Scientist: The target is the bacterial iron-sulfur cluster assembly protein CyaY: MDDSEFNALAEQALARIDAALEACDADLDFELAPGGVLEIEFADRSKIIVNRHSIAKEIWVAARAGGFHFRWDGASWRDTRDNAELMEKLSTLASQQAGEAIVLR

The starting design is an 81-residue minibinder: MKKRRRTAPPPKSPREARRRAAKAALLRRALPVQEFLGALLAEAEKVEDPEERARLLAAIRRIEDRVGARIVRLLEIIDAQ

Predicted structure:
């Protein structure tokens, strides 16, 4: 996968996450920070950060639980450790930090 | 109350402006660190021995996890000021 293809897929992933955050009813705020970093803030002021690693061709997520790395497998973004799908992992992390069930689709 | 925004509203005070500037500065400095760690991962992928490659990748990812957790914690600290 070349840089151009990665950037397009990563932008699509960030756009999907943005749309899911906009559509959910959870008590959270989010914004696109400088450099294309997505910052999610919960009611308790805890954060989730979504960024991309252009050289590694990964999406990176930093959360209270730790750091998570996703690679494109040809059809979806998969956690490099446990193969969980990106939106499913984000839903789990966000639910943990919000203290309520959050589904990001 | 609107809690789902792509772009933050203007800061309400000089204190809020300073917090936002500090967070923006932190995130700007975090990007080159993340890119450097990504470059280390790419070099580790080139190691031919699968067991040594796996050990190097795990070590570098542990560093990425620690850096990520620290960045998130610093953002929380900045917001609390």
């Amino acid at each position: 996968m070349d840089d151009s293809e990665f950037n397009a897929l990563a932008e699509q992933a960030l756009a999907r996450i943005d749309a899911a955050l906009e559509a959910c009813d959870a008590d959270l705020d989010f914004e696109l920070a400088p450099g294309g970093v997505l910052e999610i803030e919960f009611a308790d002021r805890s954060k989730i950060i979504v960024n991309r690693h252009s050289i590694a061709k990964e999406i990176w997520v930093a959360a209270r639980a730790g750091g998570f790395h996703f690679r494109w497998d040809g059809a979806s973004w998969r956690d490099t450790r446990d193969n969980a799908e990106l939106m499913e992992k984000l839903s789990t992390l966000a639910s943990q930090q919000a203290g309520e069930a959050i589904v990001l689709r | 109350m609107k809690k789902r925004r792509r772009t933050a509203p203007p800061p309400k005070s000089p204190r809020e402006a300073r917090r936002r500037a500090a967070k923006a500065a932190l995130l700007r400095r975090a990007l080159p660190v993340q890119e450097f760690l990504g470059a280390l991962l790419a070099e580790a992928e080139k190691v031919e021995d699968p067991e040594e490659r796996a050990r190097l990748l795990a070590a570098i990812r542990r560093i990425e996890d620690r850096v990520g957790a620290r960045i998130v914690r610093l953002l929380e600290i900045i917001d609390a000021q």

How does it sit?

Colleague: All the structures and outcomes here are computed, not measured. Two binder helices lie across the target's sheet. The binder's Q34 and I71 rest on target W60, and its L75 on target K47 and I49. Binder K23, D65 and D79 form salt bridges with target E39, R81 and K47, respectively, while a short N-terminal strand pairs with the backbone of target L32.

Scientist: What do A to G at position 8 and Q to I at position 34 do to binding?

Colleague: They have no clear predicted effect, so the starting design stays. Binder position 8 contributes little contact either way. I34 keeps target W60 but gives up target H53 and a hydrogen bond to N51. Binder L31 now meets that asparagine, perhaps compensating.

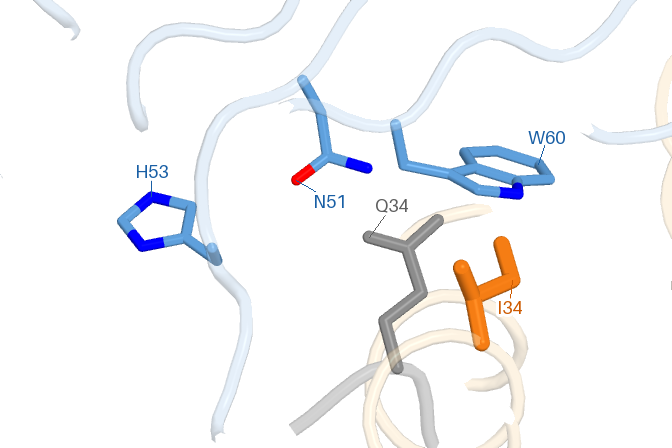
Q to I at position 34, with the old side chain gray, the new one orange and target N51, H53 and W60 blue. The close-ups each come from a single predicted structure, whose polar contacts are dashed; the text counts only contacts that most of the models share.

Scientist: Would a variant with E to D at position 35 and E to N at position 45 be preferred?

Colleague: Yes, it is predicted to bind better and becomes the best design so far. The pose shifts: the shorter D35 trades a hydrogen bond to the target's S54 backbone for contact with target H53, which binder L31 also engages. N45 loses the salt bridge to target R71. The new seating may explain the gain, but neither mutation can be credited alone.

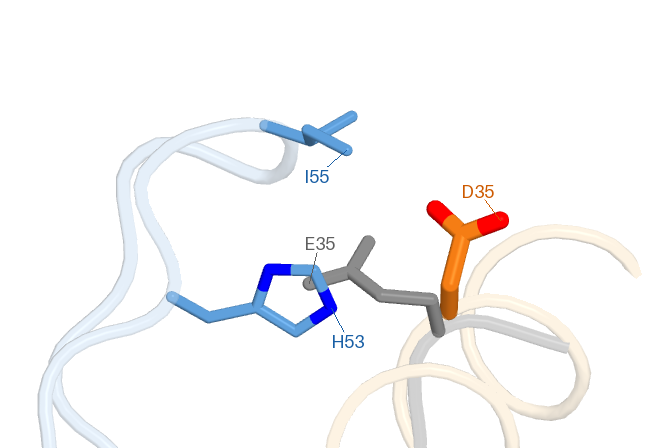
E to D at position 35 near target H53 and I55, with the old binder laid onto the new pose.

Scientist: Is complex formation favored by K to R at position 3 with D to L at position 79?

Colleague: It is strongly disfavored in the prediction, and no reliable pose emerges. Binder K3 only grazes target F30, whereas D79 pairs with target K47. Leucine cannot make that salt bridge, which is the likelier cause.

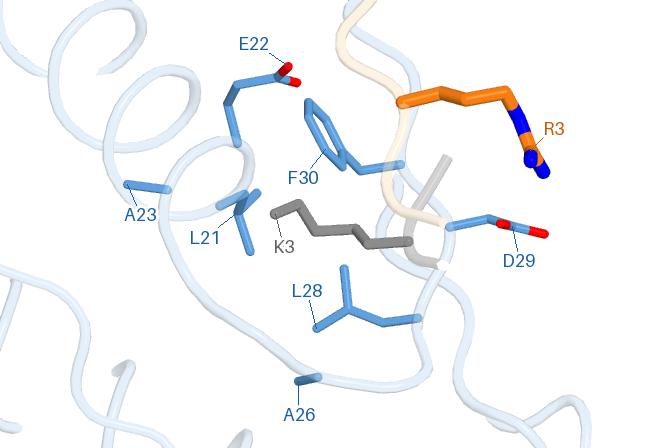
K to R at position 3 near target D29 and F30, with the variant laid onto the earlier pose.

Scientist: Does K to Q at position 3 with L to F at position 27 enhance affinity?

Colleague: No, predicted affinity is diminished. Q3 gains backbone hydrogen bonds with target L28 and D29, and F27 sits against target V37 and I49, which leucine only brushes. These added contacts don't explain the decline.

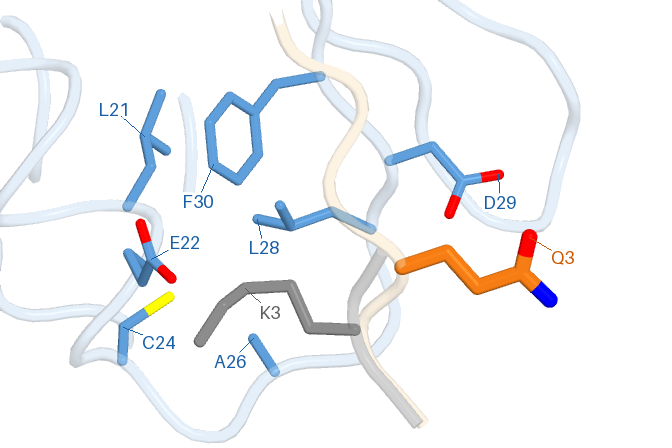
K to Q at position 3 near target L28, D29 and F30.

Scientist: Is L to M at position 75 an improvement?

Colleague: Yes, predicted binding improves, and the mutation is kept. Both side chains touch target K47 and I49, but the longer, more flexible methionine may fit their hydrocarbon surfaces better. Binder D65 also gains a hydrogen bond to the target's G67 backbone, and binder E76 reaches target R45.

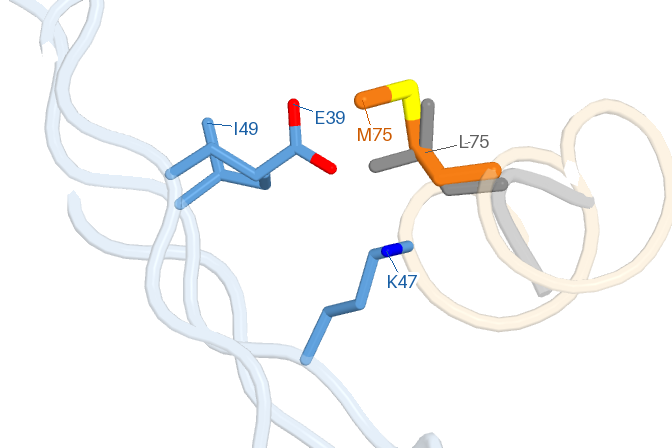
L to M at position 75 near target E39, K47 and I49.

Scientist: Briefly, K to Y at position 23 and binding?

Colleague: It is predicted to impair it severely, leaving no dependable pose. Binder K23 pairs with target E39, and a bulky, neutral tyrosine cannot supply that charge. This suggests the salt bridge is an anchor.

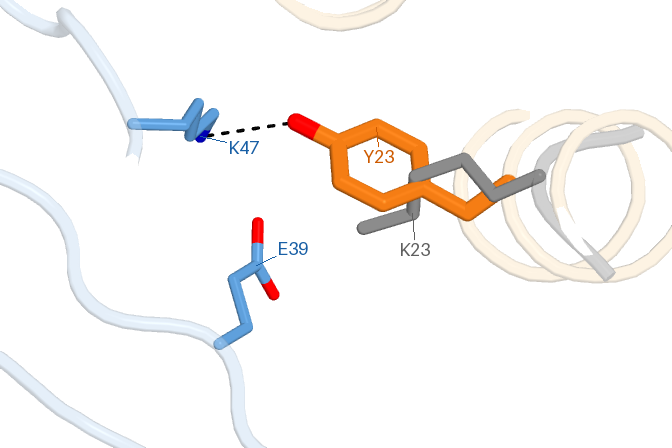
K to Y at position 23 near target E39 and K47.

Scientist: Would E to F at position 76 be preferred over the best design so far?

Colleague: No, the existing design is expected to bind far better, and the variant cannot be placed with confidence. Binder E76 lies against target R45, S46 and K47, a polar, positive patch that probably suits a carboxylate better than an aromatic ring.

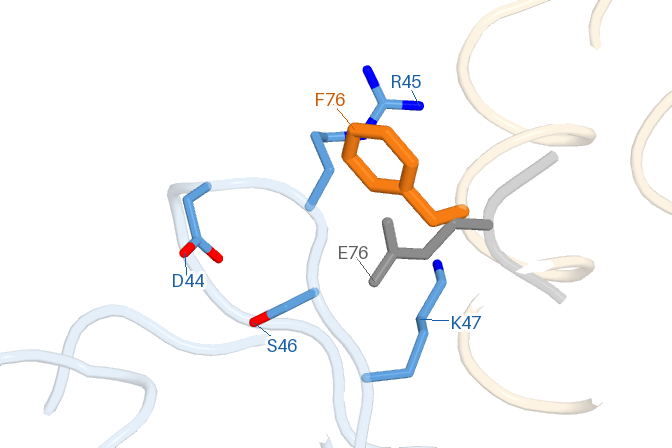
E to F at position 76 near target R45, S46 and K47.

Scientist: Do D to Q at position 65 and E to S at position 76 favor or disfavor the complex?

Colleague: They strongly disfavor it in the prediction, with the pose left uncertain. Binder D65 normally pairs with target R81 and hydrogen-bonds to the backbone of target G67. Both mutations remove an acid beside basic target residues, so either could be responsible.

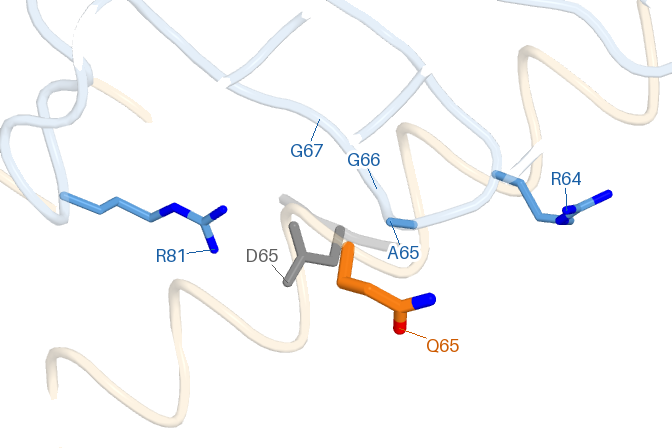
D to Q at position 65 near target G66, G67 and R81.

Scientist: Does affinity rise with D to M at position 65 and I to M at position 71?

Colleague: No, computed affinity falls sharply. M65 lies along target G66 through F68 and still touches target R81, but without a salt bridge. M71 keeps the contact with target W60. The missing charge is a plausible cause, though binder R6 and Q34 lose contacts too.

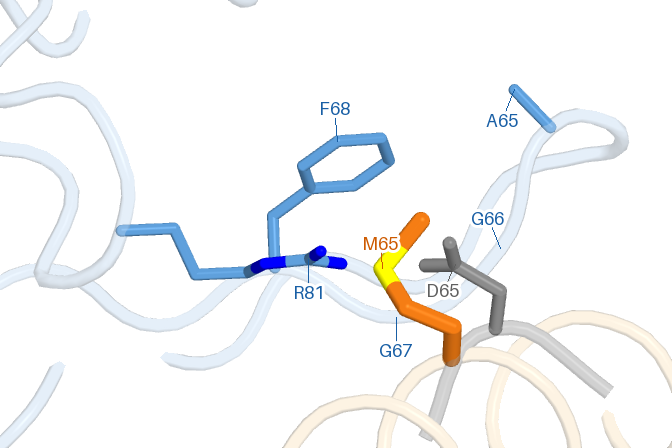
D to M at position 65 near target G66, G67, F68 and R81.

Scientist: Does R to K at position 4 with D to V at position 35 improve binding?

Colleague: No, predicted binding is about the same, and neither is kept. K4 touches target F30 in place of D29 and E31, and V35 loses the hydrogen bond to target H53. Those polar contacts appear dispensable here.

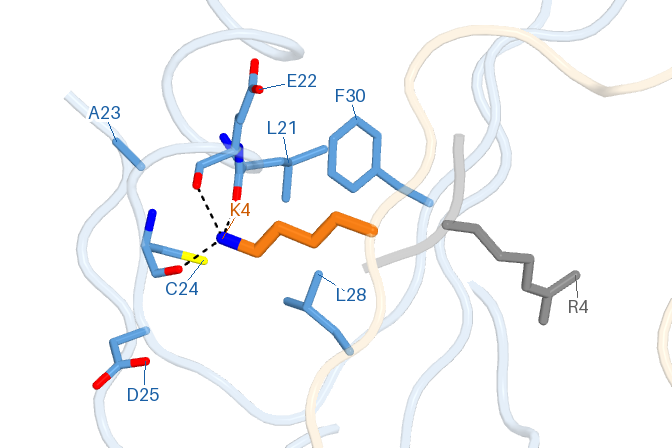
R to K at position 4 near target E22, L28 and F30.

Scientist: How does A to R at position 69 affect binding?

Colleague: It has little predicted effect, so alanine stays. Arginine reaches target R64 and hydrogen-bonds to the backbone of target A65, in a loop alanine only skims. Contacts lost by binder R6 and E76 may offset this.

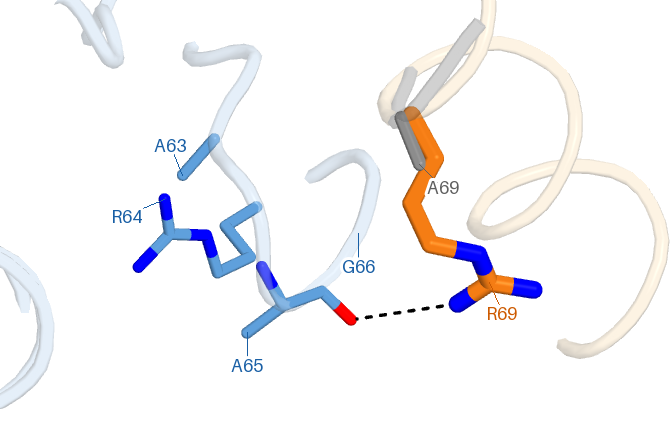
A to R at position 69 near target R64 and A65.

Scientist: Would M to E at position 75 be preferred for engaging the target?

Colleague: No, the methionine design is predicted to bind better. E75 keeps target I49 but loses K47 and brings a negative charge near target E39. Since leucine and methionine both avoid that repulsion, this site seems to favor a nonpolar side chain.

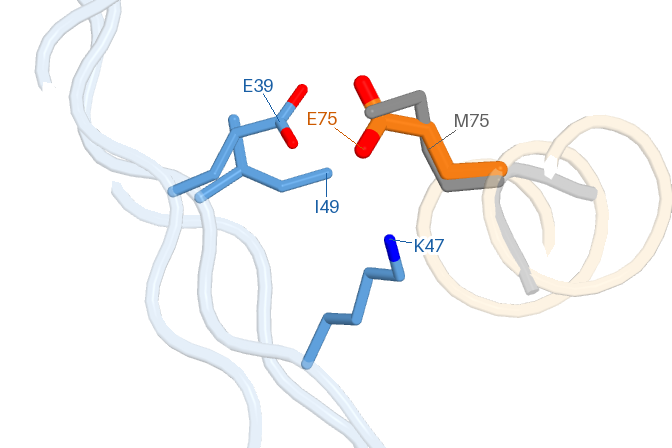
M to E at position 75 near target E39, K47 and I49.

Scientist: Is complex formation favored by Q to L at position 34?

Colleague: It is predicted to be strongly disfavored. Leucine retains target W60 but loses glutamine's packing and hydrogen bond with target H69. Isoleucine is tolerated in the starting design, alongside another mutation, so the cost may depend on pose or side-chain shape.

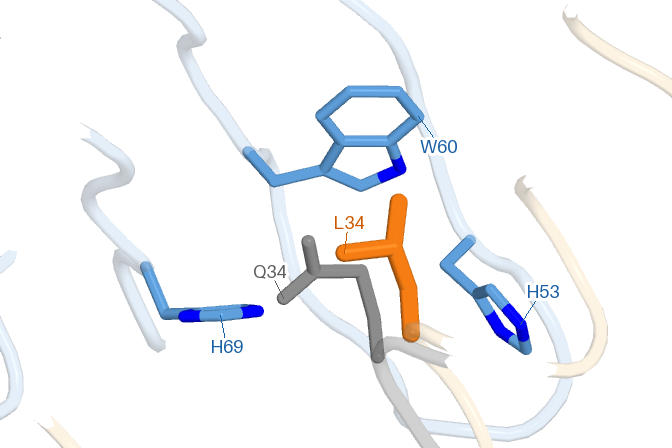
Q to L at position 34 near target H53, W60 and H69.

Scientist: Does G to L at position 38 with R to Y at position 61 enhance affinity?

Colleague: Yes, predicted affinity is greatly enhanced, making this the best design so far. L38 rests against target E58, where glycine has no lasting contact. Y61 stays against target R81 and adds a hydrogen bond involving the backbone, while removing the repulsion between two arginines. Filling a gap and relieving like charges could both help, but their shares are unknown.

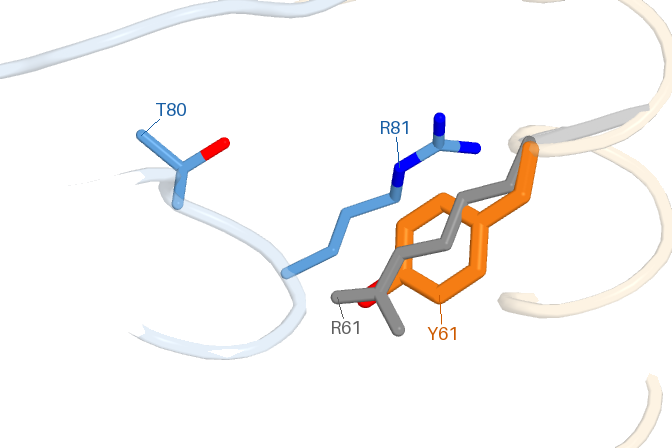
R to Y at position 61 near target T80 and R81.

Scientist: Is Y to D at position 61 with I to R at position 71 an improvement?

Colleague: No, it is a large predicted regression. D61 forms a salt bridge with target R81, but binder E64 loses its own. R71 leaves target W60 for I49, A62 and N51. Losing tyrosine's ring or putting a charge on a largely nonpolar patch could be costly.

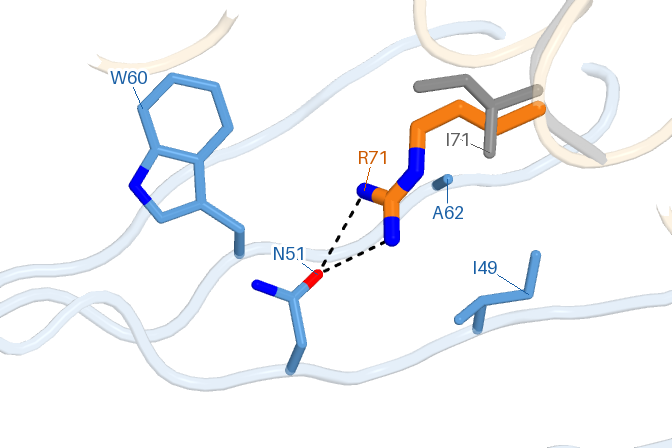
I to R at position 71 near target I49, N51, W60 and A62.

Scientist: And the effect of T to N at position 7 with Y to D at position 61?

Colleague: Modelled binding is greatly impaired. N7 hardly meets target L32, while D61 again takes over the salt bridge to target R81 from binder E64. Both variants with D61 fare badly, suggesting that another acid here is a poor trade for tyrosine, although neither isolates it.

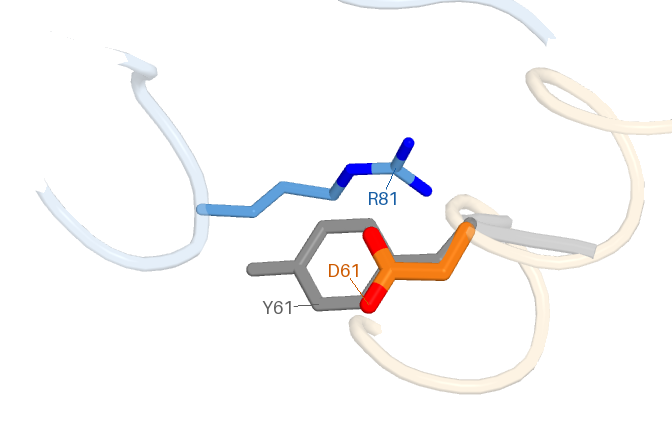
Y to D at position 61 beside target R81.

Scientist: Would E to W at position 64 be preferred?

Colleague: No, the best design so far is predicted to bind better. W64 gains packing and a hydrogen bond with target H69, but target R81 loses both the salt bridge from this position and its hydrogen bond with binder Y61. Those interactions seem to matter more.

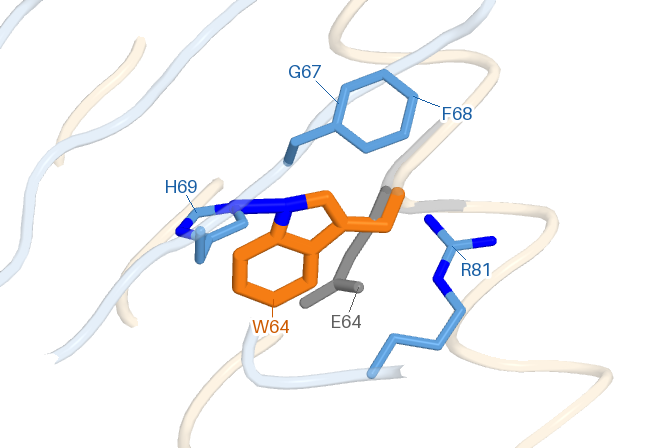
E to W at position 64 near target H69 and R81.

Scientist: Do L to I at position 31 and A to K at position 69 favor or disfavor the complex?

Colleague: Neither; predicted formation is about unchanged, and they are not kept. I31 touches target H53 as leucine does, and K69 reaches target A65 and G66. As with arginine, extra contact with this loop brings no evident benefit.

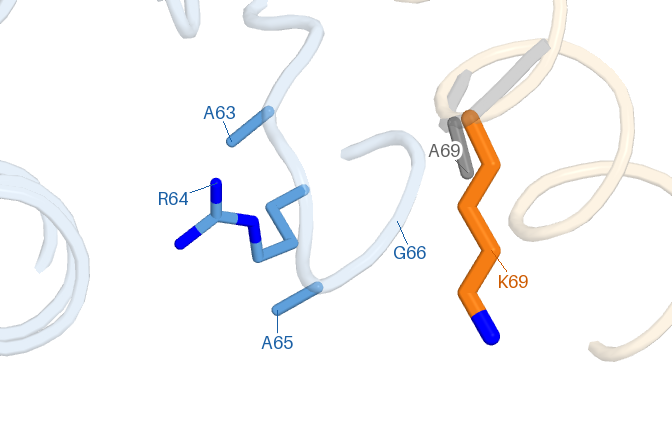
A to K at position 69 near target A65 and G66.

Scientist: Which design is best overall?

Colleague: The one carrying D35, L38, N45, Y61 and M75. It is predicted to bind far better than the start, with a confidently modelled interface: MKKRRRTAPPPKSPREARRRAAKAALLRRALPVQDFLLALLAEANKVEDPEERARLLAAIYRIEDRVGARIVRLMEIIDAQ

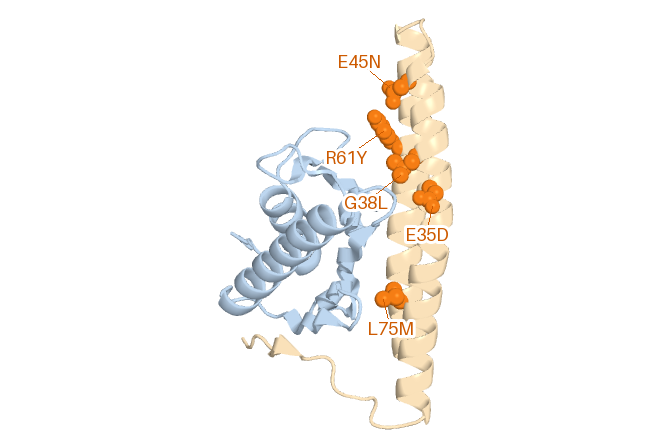
The final complex, with the target pale blue, the binder pale orange and side chains that differ from the start as orange spheres.

Scientist: What does this target want from a binder?

Colleague: The predictions favor nonpolar packing on the sheet, bordered by matched charges. Binder I71 covers target W60, M75 lies on target K47 and I49, and L27 meets target V37 and I49. Binder Q34 fits among target H53, W60 and H69. Around these, they favor a positive side chain at binder position 23 for target E39, acids at 64 and 65 for target R81, and acids at 76 and 79 for the target's R45 to K47 patch, though the evidence for 65 and 79 comes from paired mutations. Binder L38 and Y61 are favored together, as are D35 and N45.

They argue against removing those charges, placing an acid at binder position 75 or probably 61, and using leucine at 34. Longer basic side chains at binder position 69 add contacts without improving predicted binding.